Student: The target is a DUF302 domain-containing protein from Pseudomonadota.

Target sequence: MTKAQITSKTVAIRHIKIRSAKTFAQVREKFEAALPKLDAQIVEQLNKGDEQAAKAYGDAGPKLSIFLVRDHGALLQIAGGRRNAIQYEIGNPLTASKMTRHRLAAALYAPLRVVLFEDEDGRSVFEYDQPSSLFGQFDDERVTEVGRYLDAALEAALLQAAA

Starting minibinder: SLKELERRGYEALAEIYAEIADTYAEMFEAEDAIEEGEDVEENEEKYAELQARVAELDAIKIEPLELLAEIWAETN

Tutor: The structures and binding outcomes here are all computational predictions, and none has been measured.

Student: What does Y10→G/E31→K do to the binder?

Tutor: It is predicted to weaken binding, so the starting design remains the running best. The binder's Y10, on helix 1, lies against the target's I18, R19, L159, A162 and A163 and hydrogen-bonds to the R19 backbone. Glycine gives up nearly all of that. K31 replaces a like-charge pairing with the target's E145 by a salt bridge, but this apparently cannot make up for the missing ring.

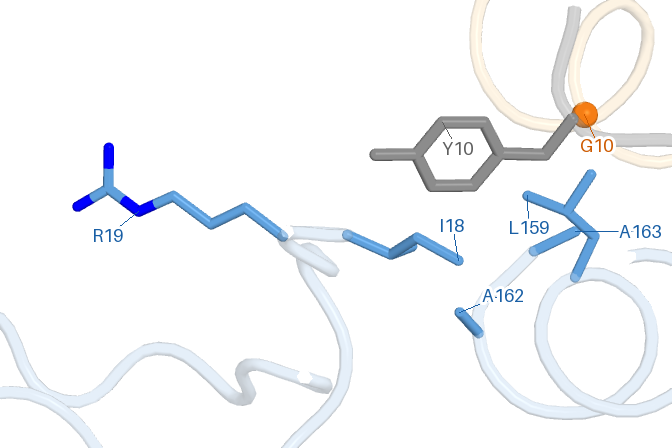
Y10→G beside target I18, R19, L159, A162 and A163, with the old side chain gray, the new one orange and target residues blue. The close-ups each come from a single predicted structure, whose polar contacts are dashed; some don't hold up in repeat predictions, and the text doesn't count them.

Student: How about Y17→Q/A25→E?

Tutor: This variant is predicted to bind better and becomes the running best. Q17 loses tyrosine's contact with target L159, but stays against A152, E155 and A156 and adds a hydrogen bond to E155. Where A25 only grazed target Y149, the longer E25 hydrogen-bonds to it and forms a salt bridge with target K63. Both mutations find polar partners, and either could account for the gain.

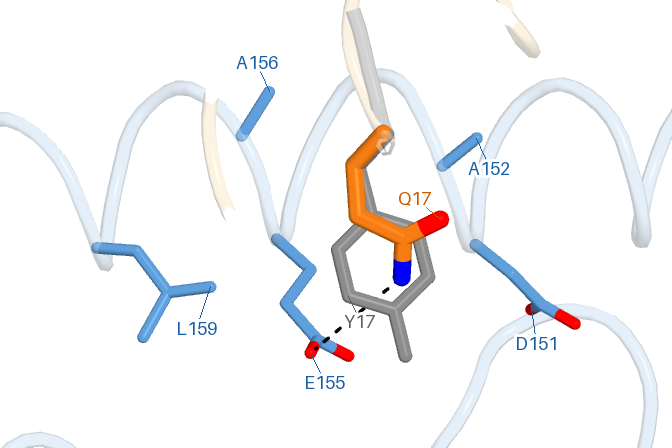
Y17→Q with target D151, A152, E155, A156 and L159.

Student: What happens with R7→M/A21→G?

Tutor: It is a poorer predicted binder. Methionine keeps arginine's contact with target A163. The binder's A21, however, nestles among target K63, Y149, A152 and A153, and glycine hardly reaches them. Losing that methyl group, along with alanine's preference for a helix, is the likelier cause.

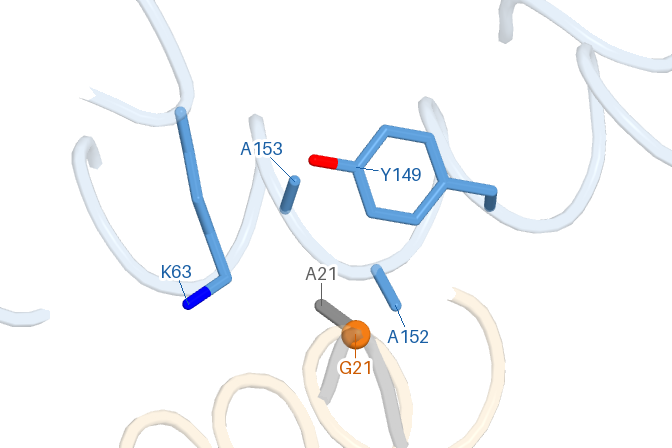
Binder A21→G with target K63, Y149, A152 and A153.

Student: And A18→V/F28→A?

Tutor: By the model, it is far less likely to bind. F28 rested against target K98, E145, V146 and Y149, whereas alanine makes no lasting contact. The binder adopts a different pose, with position 18 moving from the edge of target A156 to R148. The ring probably helps hold the helix in place, though the valine may contribute to the shift.

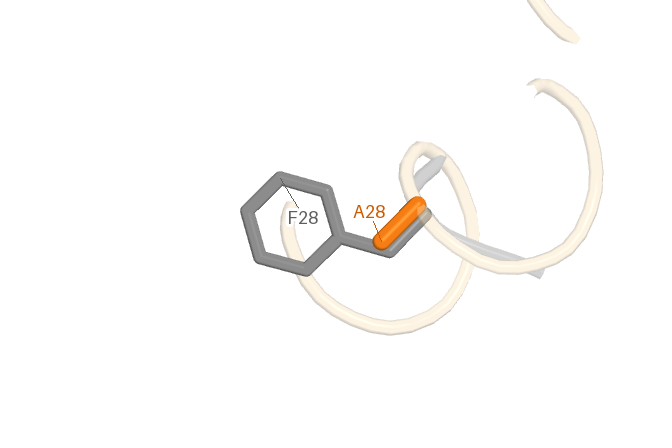
F28→A, with the old binder laid onto the new pose and no target residue near enough to draw.

Student: How does Y24→D/E31→Y fare?

Tutor: It is far inferior by the score. Y24 lay along target E145, R148 and Y149. The binder now sits differently, with D24 forming a salt bridge to target R14 and Y31 finding no steady partner. A plausible reading is that aspartate removes a broad packing surface and would put a negative charge near E145 in the original pose.

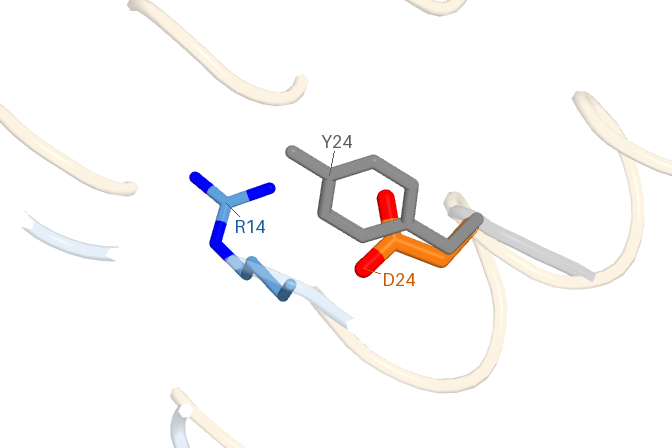
Y24→D with target R14, the old binder laid onto the new pose.

Student: What about F28→E/Y47→R?

Tutor: The pair is predicted to weaken binding greatly. The F28 packing disappears, as does the hydrogen bond from Y47, on helix 2, to target E145. Neither replacement holds on to the target, and the pose changes. This again suggests that F28 matters, although its loss cannot be separated from that of Y47.

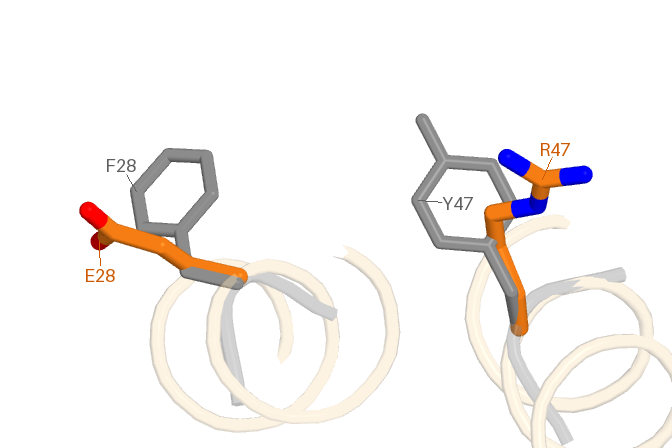
F28→E/Y47→R, with the old binder laid onto the new pose and no target residue close enough to show.

Student: What comes of E11→D/L13→V?

Tutor: Predicted binding is about the same, so the running best stays. D11 brushes target A163 just as glutamate did, and valine keeps leucine's hydrophobic contact with target L159. The hydrogen bond from binder Q17 to target E155 drops out, which suggests that it is not essential.

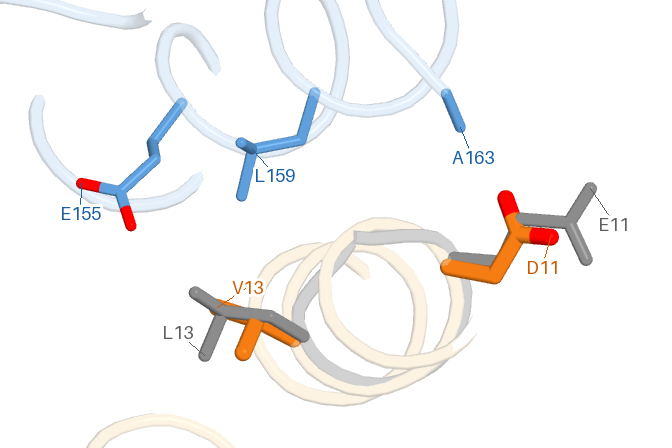
E11→D/L13→V with target E155, L159 and A163.

Student: And Y24→D/E25→A?

Tutor: This variant is predicted to bind far worse. D24 again pairs with target R14 in a different pose, while A25 lacks glutamate's links to target K63 and Y149. The starting design held its pose with alanine at 25, and both variants carrying Y24→D move, so the loss of tyrosine is the stronger suspect.

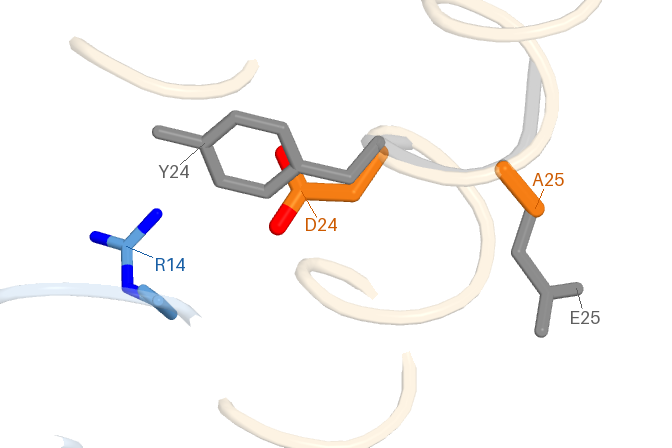
Y24→D/E25→A with target R14, the old binder superimposed on the new pose.

Student: What does L13→Y/A14→E do?

Tutor: It makes a much poorer predicted binder. Y13 keeps the contact with target L159 and gains a hydrogen bond to E155. But A14 sat against target A156, L159 and Q160, and glutamate loses Q160. The binder's K3, R7 and Y10 also lose touch with target A21, A163 and I18, respectively. Larger side chains may be pushing this end of the helix away.

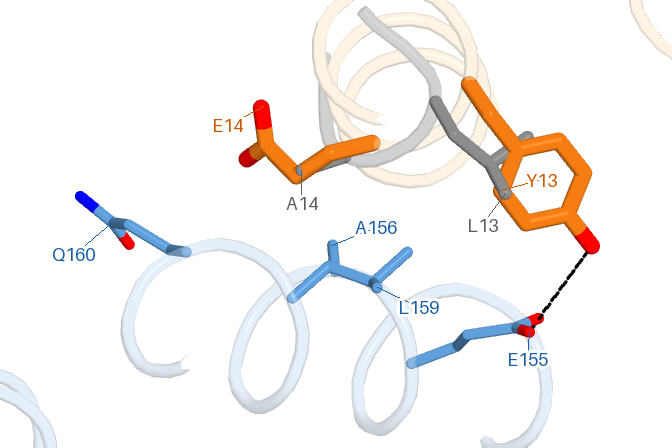
L13→Y/A14→E with target E155, A156, L159 and Q160.

Student: How about E11→T/I20→T?

Tutor: It is roughly level by the score and is not carried forward. T11 still only skims target A163, and T20 meets target A152 as isoleucine did, so a smaller, more polar side chain seems acceptable there. Binder Q17 again loses its hydrogen bond to target E155 without evident cost.

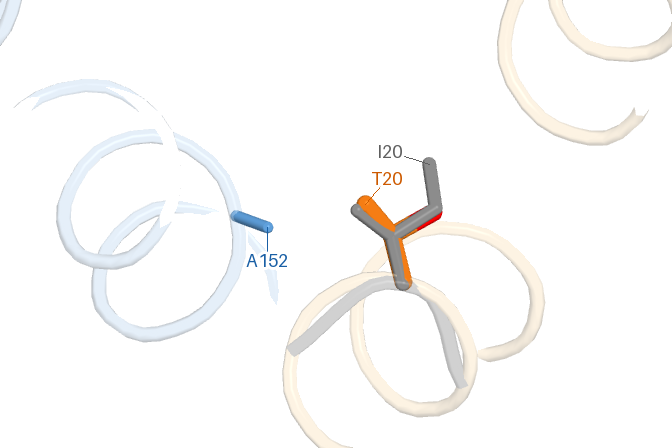
I20→T with target A152.

Student: What happens with R7→S/I71→V?

Tutor: This pair is predicted to strengthen binding, and it joins Q17 and E25 in the running best. Serine touches target A163 as arginine did, while position 71, on helix 2, has no stable target contact before or after. The contacts do not explain the gain, and neither mutation can take the credit alone.

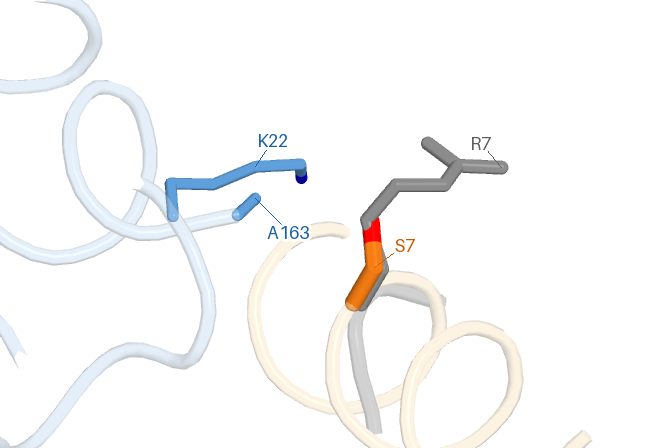
R7→S with target K22 and A163.

Student: And S7→Y/A18→V?

Tutor: The variant is less likely to bind, by the model. Tyrosine still meets target A163, so its bulk brings no new partner. V18 only grazes target A156 and Q160, and the binder's A14 loses its contact with A156. Valine, being branched and less suited to a helix, may disturb that close fit, but Y7 could also be responsible.

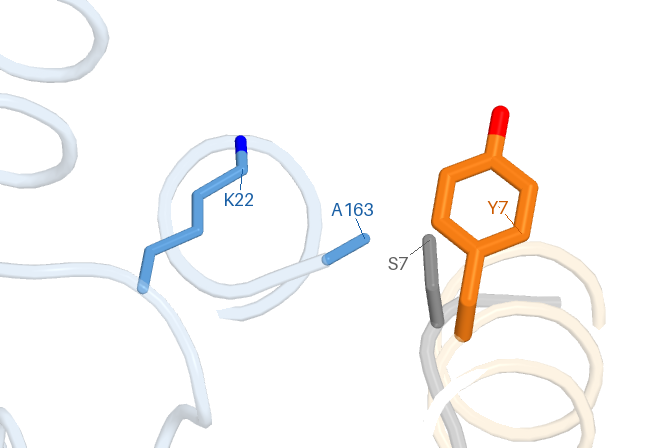
S7→Y with target K22 and A163.

Student: How does E6→Q/L13→M fare?

Tutor: It is inferior by the score. In the running best, E6 forms a salt bridge with target R123. Neutral glutamine instead hydrogen-bonds to the backbone of target A21. M13 stays against target L159, though the bond from binder Q17 to target E155 is lost. Since earlier variants tolerated that loss, the missing charge pair seems the better explanation.

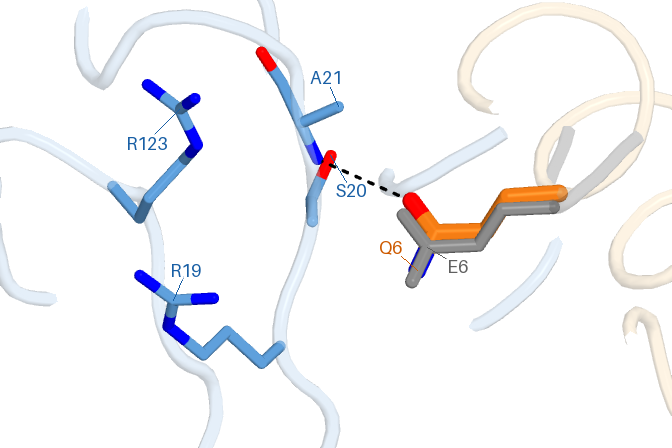
E6→Q with target R19, S20, A21 and R123.

Student: What about A14→I/D22→E?

Tutor: It is predicted to bind much worse. I14 keeps target L159 and Q160 but loses A156, and E22 scarcely reaches target K63, with which aspartate formed a salt bridge. The binder's K3, E6 and S7 also part from target A21, R123 and A163. This resembles the variant carrying A14→E, suggesting that there is little room at position 14.

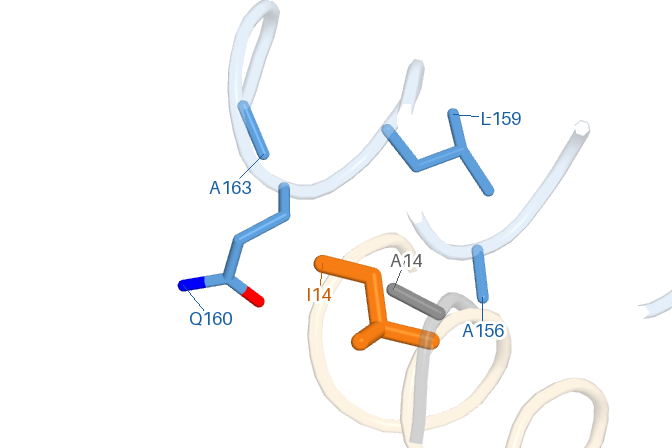
A14→I with target A156, L159, Q160 and A163.

Student: What comes of A14→G/F28→T?

Tutor: These mutations are predicted to weaken binding. G14 only brushes target A156 and L159, and T28 keeps target K98 while losing E145, V146 and Y149. Binder Y10 gains packing against target R19, but S7 leaves target A163 and E35 loses its salt bridge to target R101. Both replacements probably leave too little side chain to fill their sites.

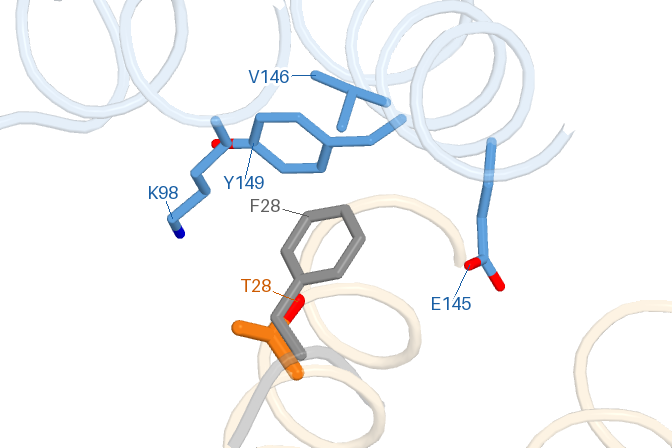
F28→T with target K98, E145, V146 and Y149.

Student: And E11→I/D22→Y?

Tutor: Predicted binding is essentially unchanged, and the running best stands. Isoleucine rests on target A163, as E11 does in the running best. Y22 gives up the salt bridge to target K63, and binder A21 loses its K63 contact too. That bridge appears dispensable, perhaps because binder E25 pairs with the same lysine. This also points toward A14→I as the main problem in its pairing with D22→E.

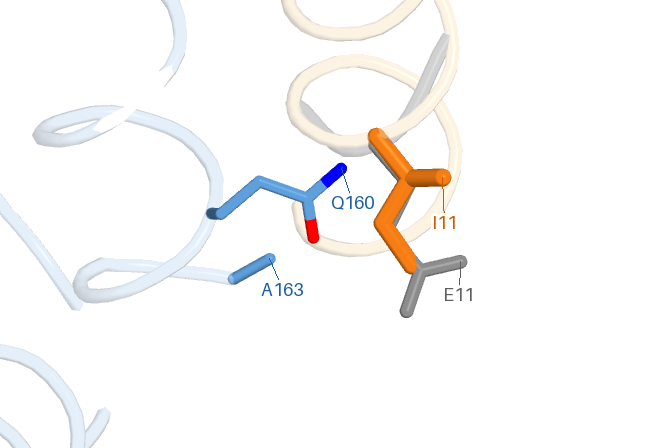
E11→I with target Q160 and A163.

Student: What does L13→V/M27→F do?

Tutor: The result is a poorer predicted binder. V13 maintains the contact with target L159. F27 presses against target E145, which methionine hardly reached, while binder Y24 loses its packing on E145 and Y47 its hydrogen bond to it. L13→V was tolerated in an earlier background, so the new ring displacing those tyrosine contacts is the likelier cause.

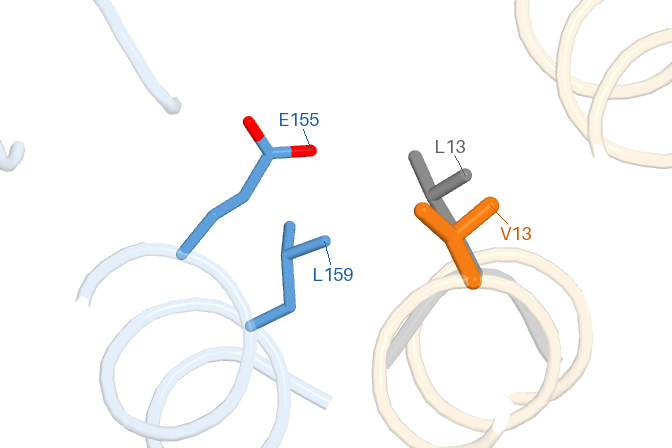
L13→V with target E155 and L159.

Student: Which design is best overall?

Tutor: The one carrying R7→S/Y17→Q/A25→E/I71→V. It is predicted to bind better than the starting design, and its interface is modelled with confidence.

Final sequence: SLKELESRGYEALAEIQAEIADTYEEMFEAEDAIEEGEDVEENEEKYAELQARVAELDAIKIEPLELLAEVWAETN

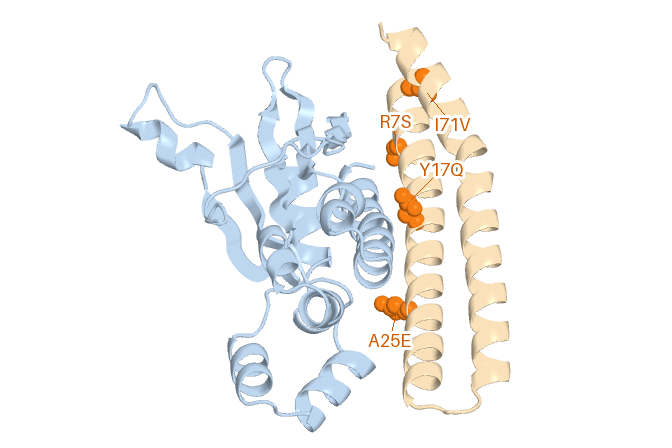
The whole final complex, with the target pale blue, the binder pale orange and side chains that differ from the start as orange spheres.

Student: So what does this target want from a binder?

Tutor: The predictions favor an interface carried by helix 1, with aromatic side chains at well-separated sites. Binder Y10 covers the patch around target I18 and L159, while Y24 and F28 cover the region around target E145 and Y149. Between them, alanine suits the close approach at binder positions 14 and 21. Position 14 looks especially tight, since variants with either larger or smaller residues there are predicted to bind worse.

Around that core, the favored design has matching polar groups: binder E6 with target R123, Q17 with target E155, E25 with target K63 and Y149, and Y47 with target E145. It also has serine at 7 and valine at 71, for reasons the contacts leave open. Binder positions 11, 20 and 22 seem more forgiving, and valine can stand in for leucine at 13.

The predictions argue against removing the rings at 10, 24 and 28, putting glycine on the contact face, enlarging position 14, neutralizing E6 or crowding target E145 from position 27. Because the mutations came in pairs, each of these preferences is an inference. Across the variants, a new salt bridge or hydrogen bond does not rescue predicted binding when the core packing is lost.